# Substitutions in a nanobody designed against a YcgL domain

The target is the YcgL domain-containing protein CVV10_02780 from Gammaproteobacteria, possibly one domain of it. All structures and binding outcomes here are computed, with no affinity measurements behind them.

Target sequence: MDDKRLLCTVYRSPKREGMYLYVRKDADLGELPEGLRKVFGAPALAMNLLLHAGRPLARVPVETVMTAIREQGFYLQMPPAESEPPLPLARNPDDA

Starting nanobody: QVQLVETGGGLVQAGGSLRLSCVASGGTDSIYSVGWFRQAPGKERDFVAGIILALDVTYYQDSVKGRFTISRDNAKNTVYLQMNSLKPEDTAVYYCKAGVYIDRRRGLDGDVWGRGTLVTVSS

Co-folded model of the target and the binder:
Amino acid sequence: MDDKRLLCTVYRSPKREGMYLYVRKDADLGELPEGLRKVFGAPALAMNLLLHAGRPLARVPVETVMTAIREQGFYLQMPPAESEPPLPLARNPDDA
Amino acid sequence: QVQLVETGGGLVQAGGSLRLSCVASGGTDSIYSVGWFRQAPGKERDFVAGIILALDVTYYQDSVKGRFTISRDNAKNTVYLQMNSLKPEDTAVYYCKAGVYIDRRRGLDGDVWGRGTLVTVSS
């Protein structure tokens, strides 16, 4: 988190409308998790983008995206509010 | 608000196994991902394994791939890290982290961390 800027490439999923994948520019997409690559499909280039605190993103804090790329190599943006919430980790502990 | 509790840490001989649990409570329907991280003494915290719940996608740091398995039990609000073939270099405090939606309509996300559980692997 020492760098204030991160050059990233944004890909669009051909399989899931509204799903975007943010990675470092020049990331090797073959190093992404296999399961993610299968769900996402062949990445379609949307744009290159310089991330920094002065560039707000429409639906997510820019810092959240930068942190995810640095920690795990990618940020996955799910389709917007028309989607159901993500599946819970499990139902409430009392729901056997 | 989401709370996470890690359990299952302890002392184990090299070559042994442990299973860690990350039990979530409070607003668990807002959790979209869970990750395990570890921090050895004097080191930065490192990513270990993660799961994206909506996609059922798991992913691993190269150093643990093939030895560690992340899984979930939907009925118990629990994510597991099965650690096999443990080595002394796996010694660390292990943390779970949940990615949560704060406001789905505005797309605001947050992170919640557990307190950690100590794993010590003796040679």

Numbering is sequential along each chain and follows no antibody scheme. The starting nanobody sits mainly through CDR2: Ile52 lies against target Phe74 and Leu76, Leu55 against Val39 and Met78, and Val57 against Gly35 and Leu36. Binder Tyr59 rests on target Pro33, Gln72 and Phe74 and hydrogen-bonds to Gln72. In CDR3, Asp109 hydrogen-bonds to target Tyr75.

Substituted residues are always the binder's. Each round modifies the current lead, initially this design, and is compared with it.

## Round 1: L55V

Leu55 in CDR2 contacts target Val39 and Met78. With valine, predicted affinity falls. The model finds no reliable pose, perhaps because the shorter side chain fills this hydrophobic patch less well in this background.

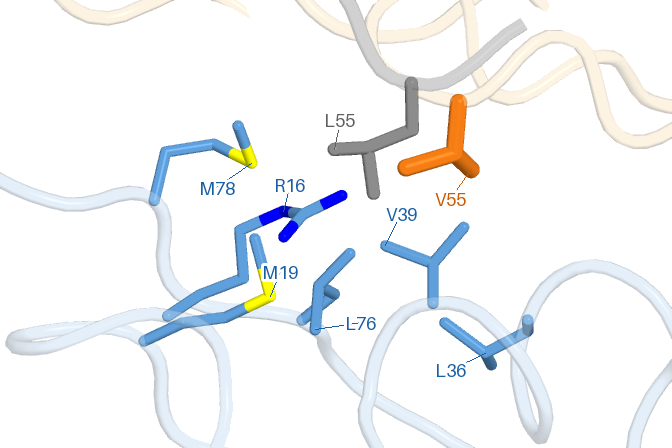
L55V near target Val39, Leu76 and Met78, with the old side chain gray, the new one orange and target residues blue. The close-ups each come from a single predicted structure, whose polar contacts are dashed; the discussion ignores those that don't recur across predictions.

## Round 2: K97Y

Lys97, at the base of CDR3, has no persistent target contact. The variant is less likely to bind, by the model, and its placement is uncertain. The contacts offer no explanation.

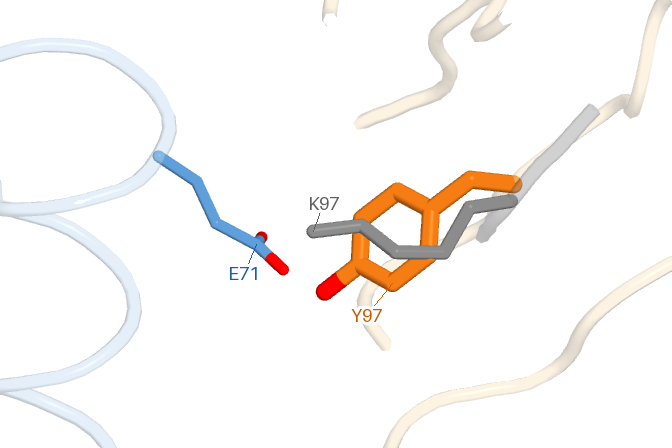
K97Y laid onto the earlier pose, near target Glu71.

## Round 3: R106P

Arg106 in CDR3 only grazes target Arg59. Proline lowers predicted affinity and leaves no dependable pose. Its ring restricts the backbone and removes an amide hydrogen, which may disturb the loop.

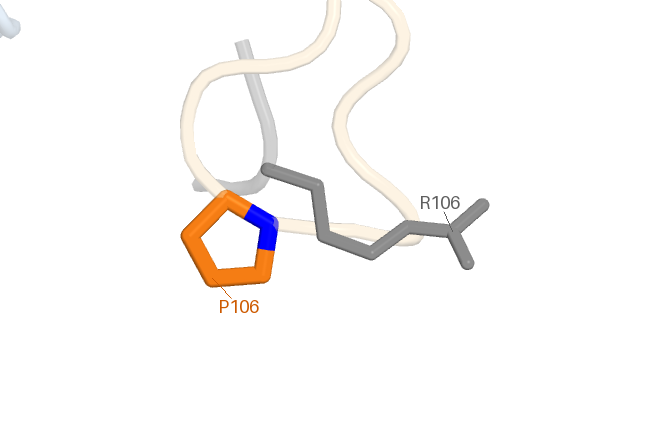
R106P, with no target residue close enough to draw.

## Round 4: L53F, Y59I and D109Y

In CDR2, Leu53 has no stable contact, while Tyr59 touches target Pro33, Gln72 and Phe74; Asp109 in CDR3 bonds to Tyr75. Predicted affinity is essentially unchanged, and the lead stays.

The pose shifts. Phe53 remains unengaged, and Ile59 keeps Pro33 and Phe74 but loses Gln72. Tyr109 pairs backbones with target Arg59, lies against Arg59, Val60, Gln77 and Met78, and hydrogen-bonds to the backbone of Met78 and Pro79. Gains in CDR3 may offset losses in CDR2.

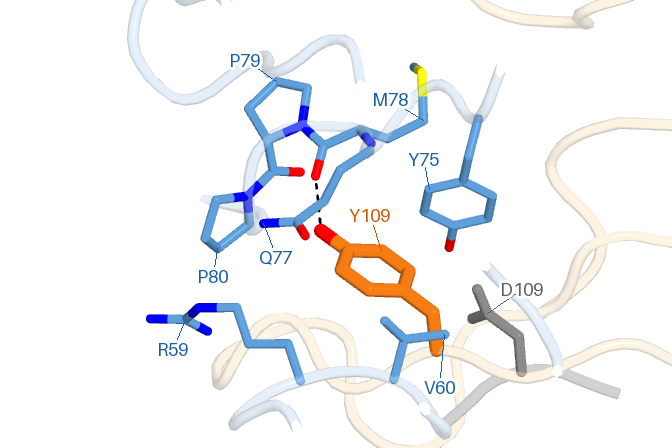
D109Y among target Arg59, Val60, Gln77 and Met78.

## Round 5: Y59S

Tyr59 in CDR2 covers target Pro33 and Phe74 and bonds to Gln72. Predicted affinity drops with serine, and no pose is well defined. Serine keeps a hydroxyl but probably lacks the reach and surface to replace the ring.

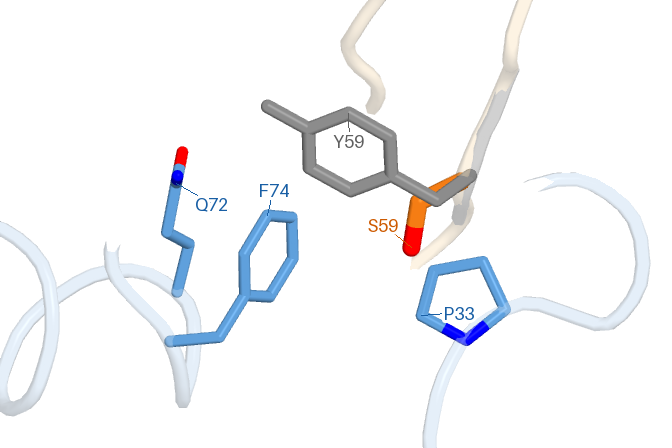
Y59S laid onto the earlier pose, beside target Pro33, Gln72 and Phe74.

## Round 6: Y59L

Leucine now replaces the same tyrosine against target Pro33, Gln72 and Phe74. The model rates binding less likely and cannot place the nanobody reliably. Hydrophobic bulk alone seems insufficient; isoleucine was tolerated in round 4, but with other substitutions and a shifted pose.

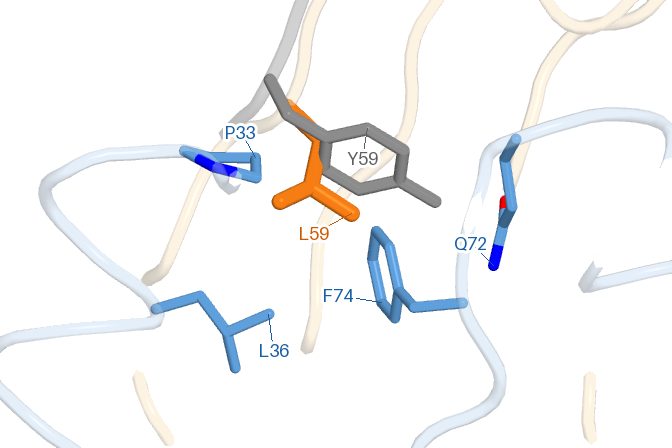
Y59L near target Pro33, Leu36, Gln72 and Phe74.

## Round 7: I31D, L55N and T58Q

Ile31 in CDR1 brushes target Leu87 and Pro88. In CDR2, Leu55 contacts Val39 and Met78, and Thr58 skims Pro33. Predicted affinity falls, with no trustworthy pose. A polar asparagine plausibly suits the hydrophobic patch poorly, but the three effects cannot be separated.

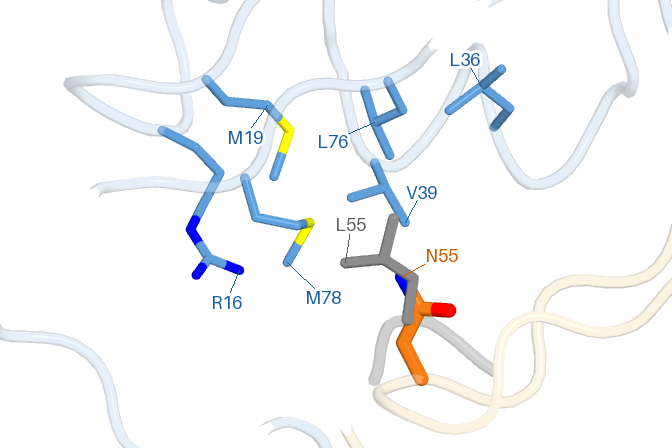
L55N laid onto the earlier pose, near target Val39 and Met78.

## Round 8: R104F

Arg104 in CDR3 lightly touches target Ala81 and Pro85. Binding becomes less likely, by the model, and the pose is unresolved. Such marginal contacts do not account for the loss.

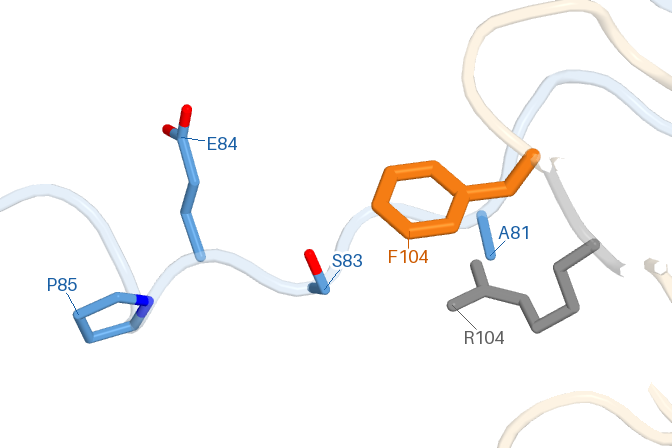
R104F near target Ala81, Glu84 and Pro85.

## Round 9: L53Q, Y59L and Y101L

In CDR2, Leu53 is unengaged and Tyr59 meets target Pro33, Gln72 and Phe74; Tyr101 in CDR3 grazes Met78. Predicted affinity declines, again without a settled pose. Y59L was unfavorable alone and could explain this.

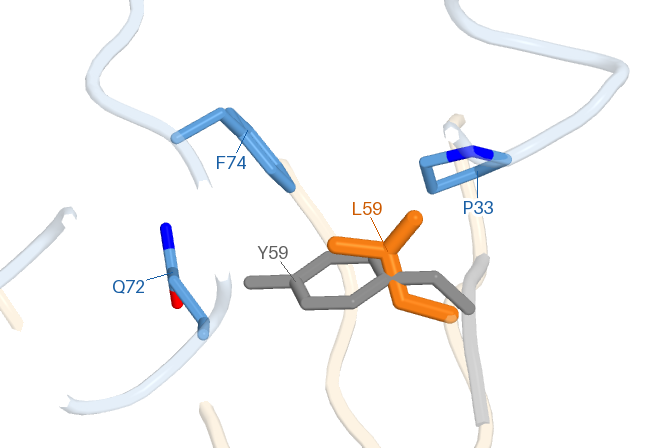
Y59L laid onto the earlier pose, beside target Pro33, Gln72 and Phe74.

## Round 10: R105Q

Arg105 in CDR3 makes glancing contact with target Ala81. Predicted affinity holds level, and the lead is retained. Gln105 merely brushes Pro80, suggesting that the charge matters little in this pose.

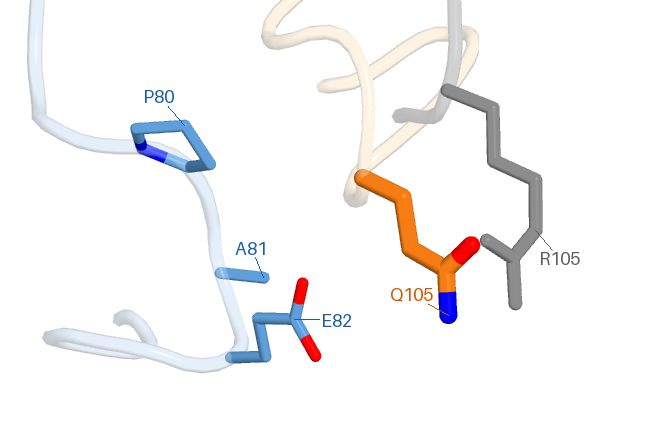
R105Q near target Pro80, Ala81 and Glu82.

## Round 11: Y101L

Tyr101 in CDR3 sits at the edge of target Met78. The variant is about as likely to bind, by the model, and is not kept. Leu101 makes no lasting contact, so the ring appears dispensable here.

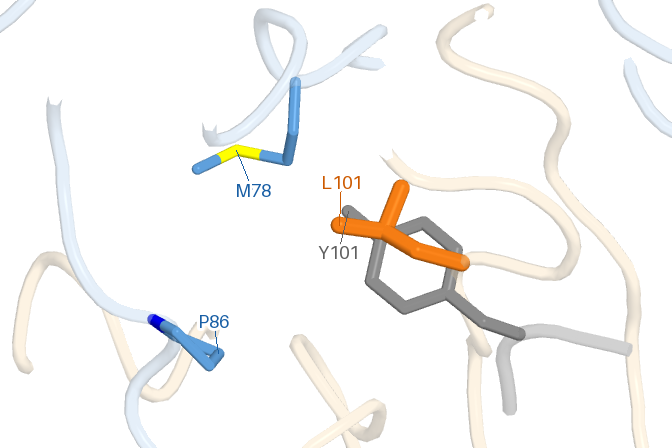
Y101L near target Met78 and Pro86.

## Round 12: D109L

Asp109 in CDR3 hydrogen-bonds to target Tyr75. With leucine, predicted affinity rises sharply, and this becomes the current lead.

Leu109 lies against target Gln77 and forms a backbone-to-backbone hydrogen bond with Arg59. Elsewhere, binder Asn74 and Asn77 meet target Leu89, and Asn74 pairs backbones with Ala90. Removing a charge that is costly to bury may let CDR3 settle closer. Tyr109 made the same Arg59 bond, though its own effect was not isolated.

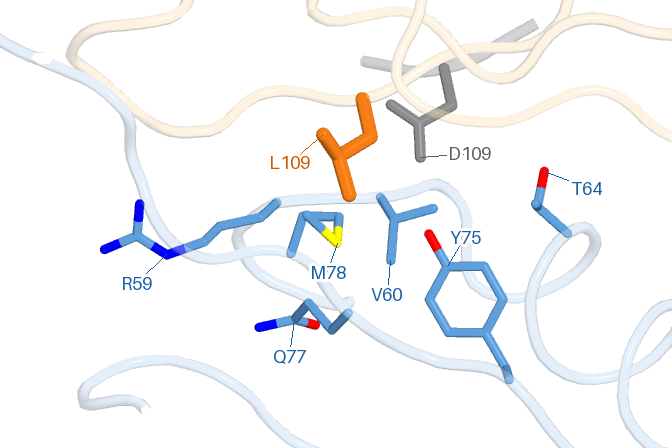
D109L among target Arg59, Val60, Tyr75 and Gln77.

## Round 13: T28F

In the current lead, Thr28 of CDR1 hydrogen-bonds to the backbone of target Ala90. Predicted affinity rises, and T28F is carried forward.

Phe28 itself has no consistent contact. The pose shifts: binder Tyr32 gains a hydrogen bond to target Tyr75, while Leu53 and Asn74 leave target Leu89 and Asn74 loses its Ala90 bond. The benefit is probably indirect, through reseating of the nanobody.

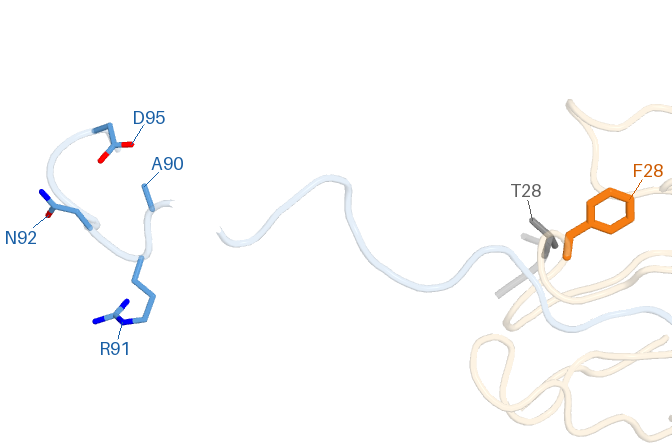
T28F near target Ala90, Arg91 and Asn92.

## Round 14: V34I, L55V and G107T

Val34 in CDR1 has no regular contact, Leu55 in CDR2 now touches target Met19 and Val39, and Gly107 in CDR3 makes a backbone hydrogen bond to Arg59. This variant is more likely to bind, by the model, and all three substitutions enter the lead.

Ile34 stays off the interface, Val55 contacts target Val39 and Met78, and Thr107 rests on Arg59. Binder Tyr32 now lies against Tyr75 and bonds to the Leu76 backbone instead, and Phe47 meets target Glu71. Binder Arg45 loses its salt bridge to Glu71, and Tyr101 its bond to the Pro79 backbone. No substitution can be credited alone, and the contrast with round 1 suggests that valine's fit depends on its surroundings.

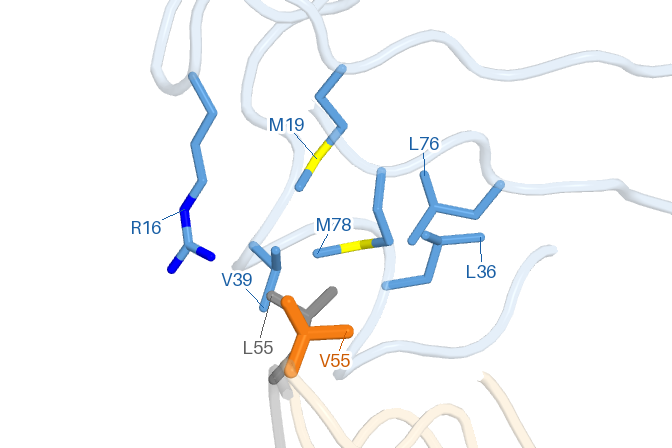
L55V near target Met19, Val39 and Met78.

## Round 15: Y32K

Tyr32 in CDR1 lies against target Tyr75 and Met78 and bonds to the Leu76 backbone. Predicted affinity barely moves, leaving the lead in place. Lys32 keeps the Leu76 bond and hydrogen-bonds to Tyr75, although binder Phe47 leaves Glu71. A long side chain with a donor at its tip can apparently stand in for tyrosine.

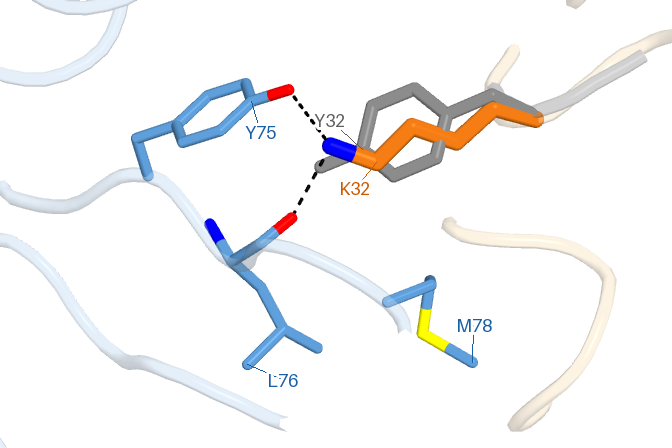
Y32K beside target Tyr75, Leu76 and Met78.

## Round 16: Y32L, T58N and R105W

Tyr32 in CDR1 engages target Tyr75, Leu76 and Met78, and Thr58 in CDR2 skims Pro33. Arg105 in CDR3 now has a backbone hydrogen bond to Arg59 and a salt bridge to Glu84. Predicted affinity falls steeply.

Leu32 retains only Met78, Asn58 still skims Pro33, and Trp105 just grazes Arg59, Pro80 and Glu84. Binder Lys97 gains a salt bridge to Glu71 as Phe47 loses that contact. Lost polar bonds at either 32 or 105 could be responsible.

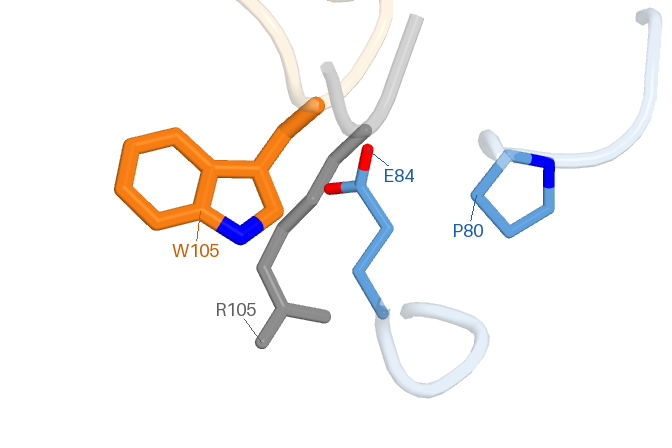
R105W near target Pro80 and Glu84.

## Round 17: Y32L

Leucine alone replaces Tyr32, the CDR1 contact with target Tyr75, Leu76 and Met78. The variant is far less likely to bind, by the model. Leu32 touches only Met78, and binder Arg106 loses its bond to the Pro79 backbone. Since lysine is tolerated, the likely deficit is hydrogen bonding rather than aromaticity. This substitution could also account for the loss in round 16.

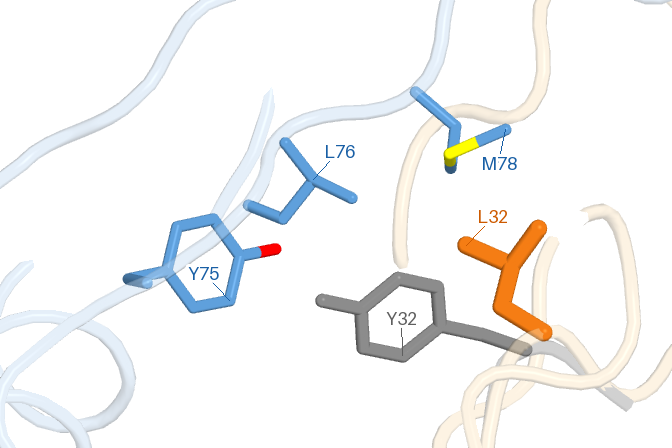
Y32L beside target Tyr75, Leu76 and Met78.

## The final design and what the target favors

The best design is the round 14 lead, carrying T28F, V34I, L55V, G107T and D109L. Its predicted affinity is far above that of the start, and its interface is modelled with confidence.

Final nanobody: QVQLVETGGGLVQAGGSLRLSCVASGGFDSIYSIGWFRQAPGKERDFVAGIILAVDVTYYQDSVKGRFTISRDNAKNTVYLQMNSLKPEDTAVYYCKAGVYIDRRRTLLGDVWGRGTLVTVSS

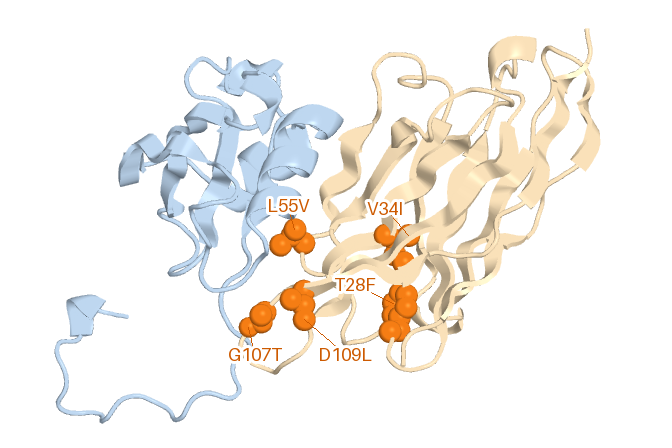
The final complex, with the target pale blue, the binder pale orange and side chains that differ from the start as orange spheres.

The predictions favor hydrophobic side chains at binder positions 52, 55 and 57, covering target Leu36, Val39, Phe74, Leu76 and Met78, with the preferred size at 55 depending on context. They favor tyrosine at 59, spanning target Pro33, Gln72 and Phe74, and a long hydrogen-bond donor at 32, tyrosine or lysine, reaching the Leu76 backbone. Framework Phe37 and Phe47 add aromatic contact with target Glu71.

In CDR3, leucine is strongly preferred to aspartate at 109, although in the final model it is neighboring Leu108 that pairs backbones with target Arg59 and covers Val60 and Tyr75. Thr107 rests on Arg59, while binder arginines 104, 105 and 106 bond to target Ala81, Glu84 and Pro79, respectively.

Above all, the predictions argue against leucine at 32. In the starting background they also disfavor serine or leucine at 59, tyrosine at 97, phenylalanine at 104 and proline at 106, so even positions with little target contact cannot be assumed free to change.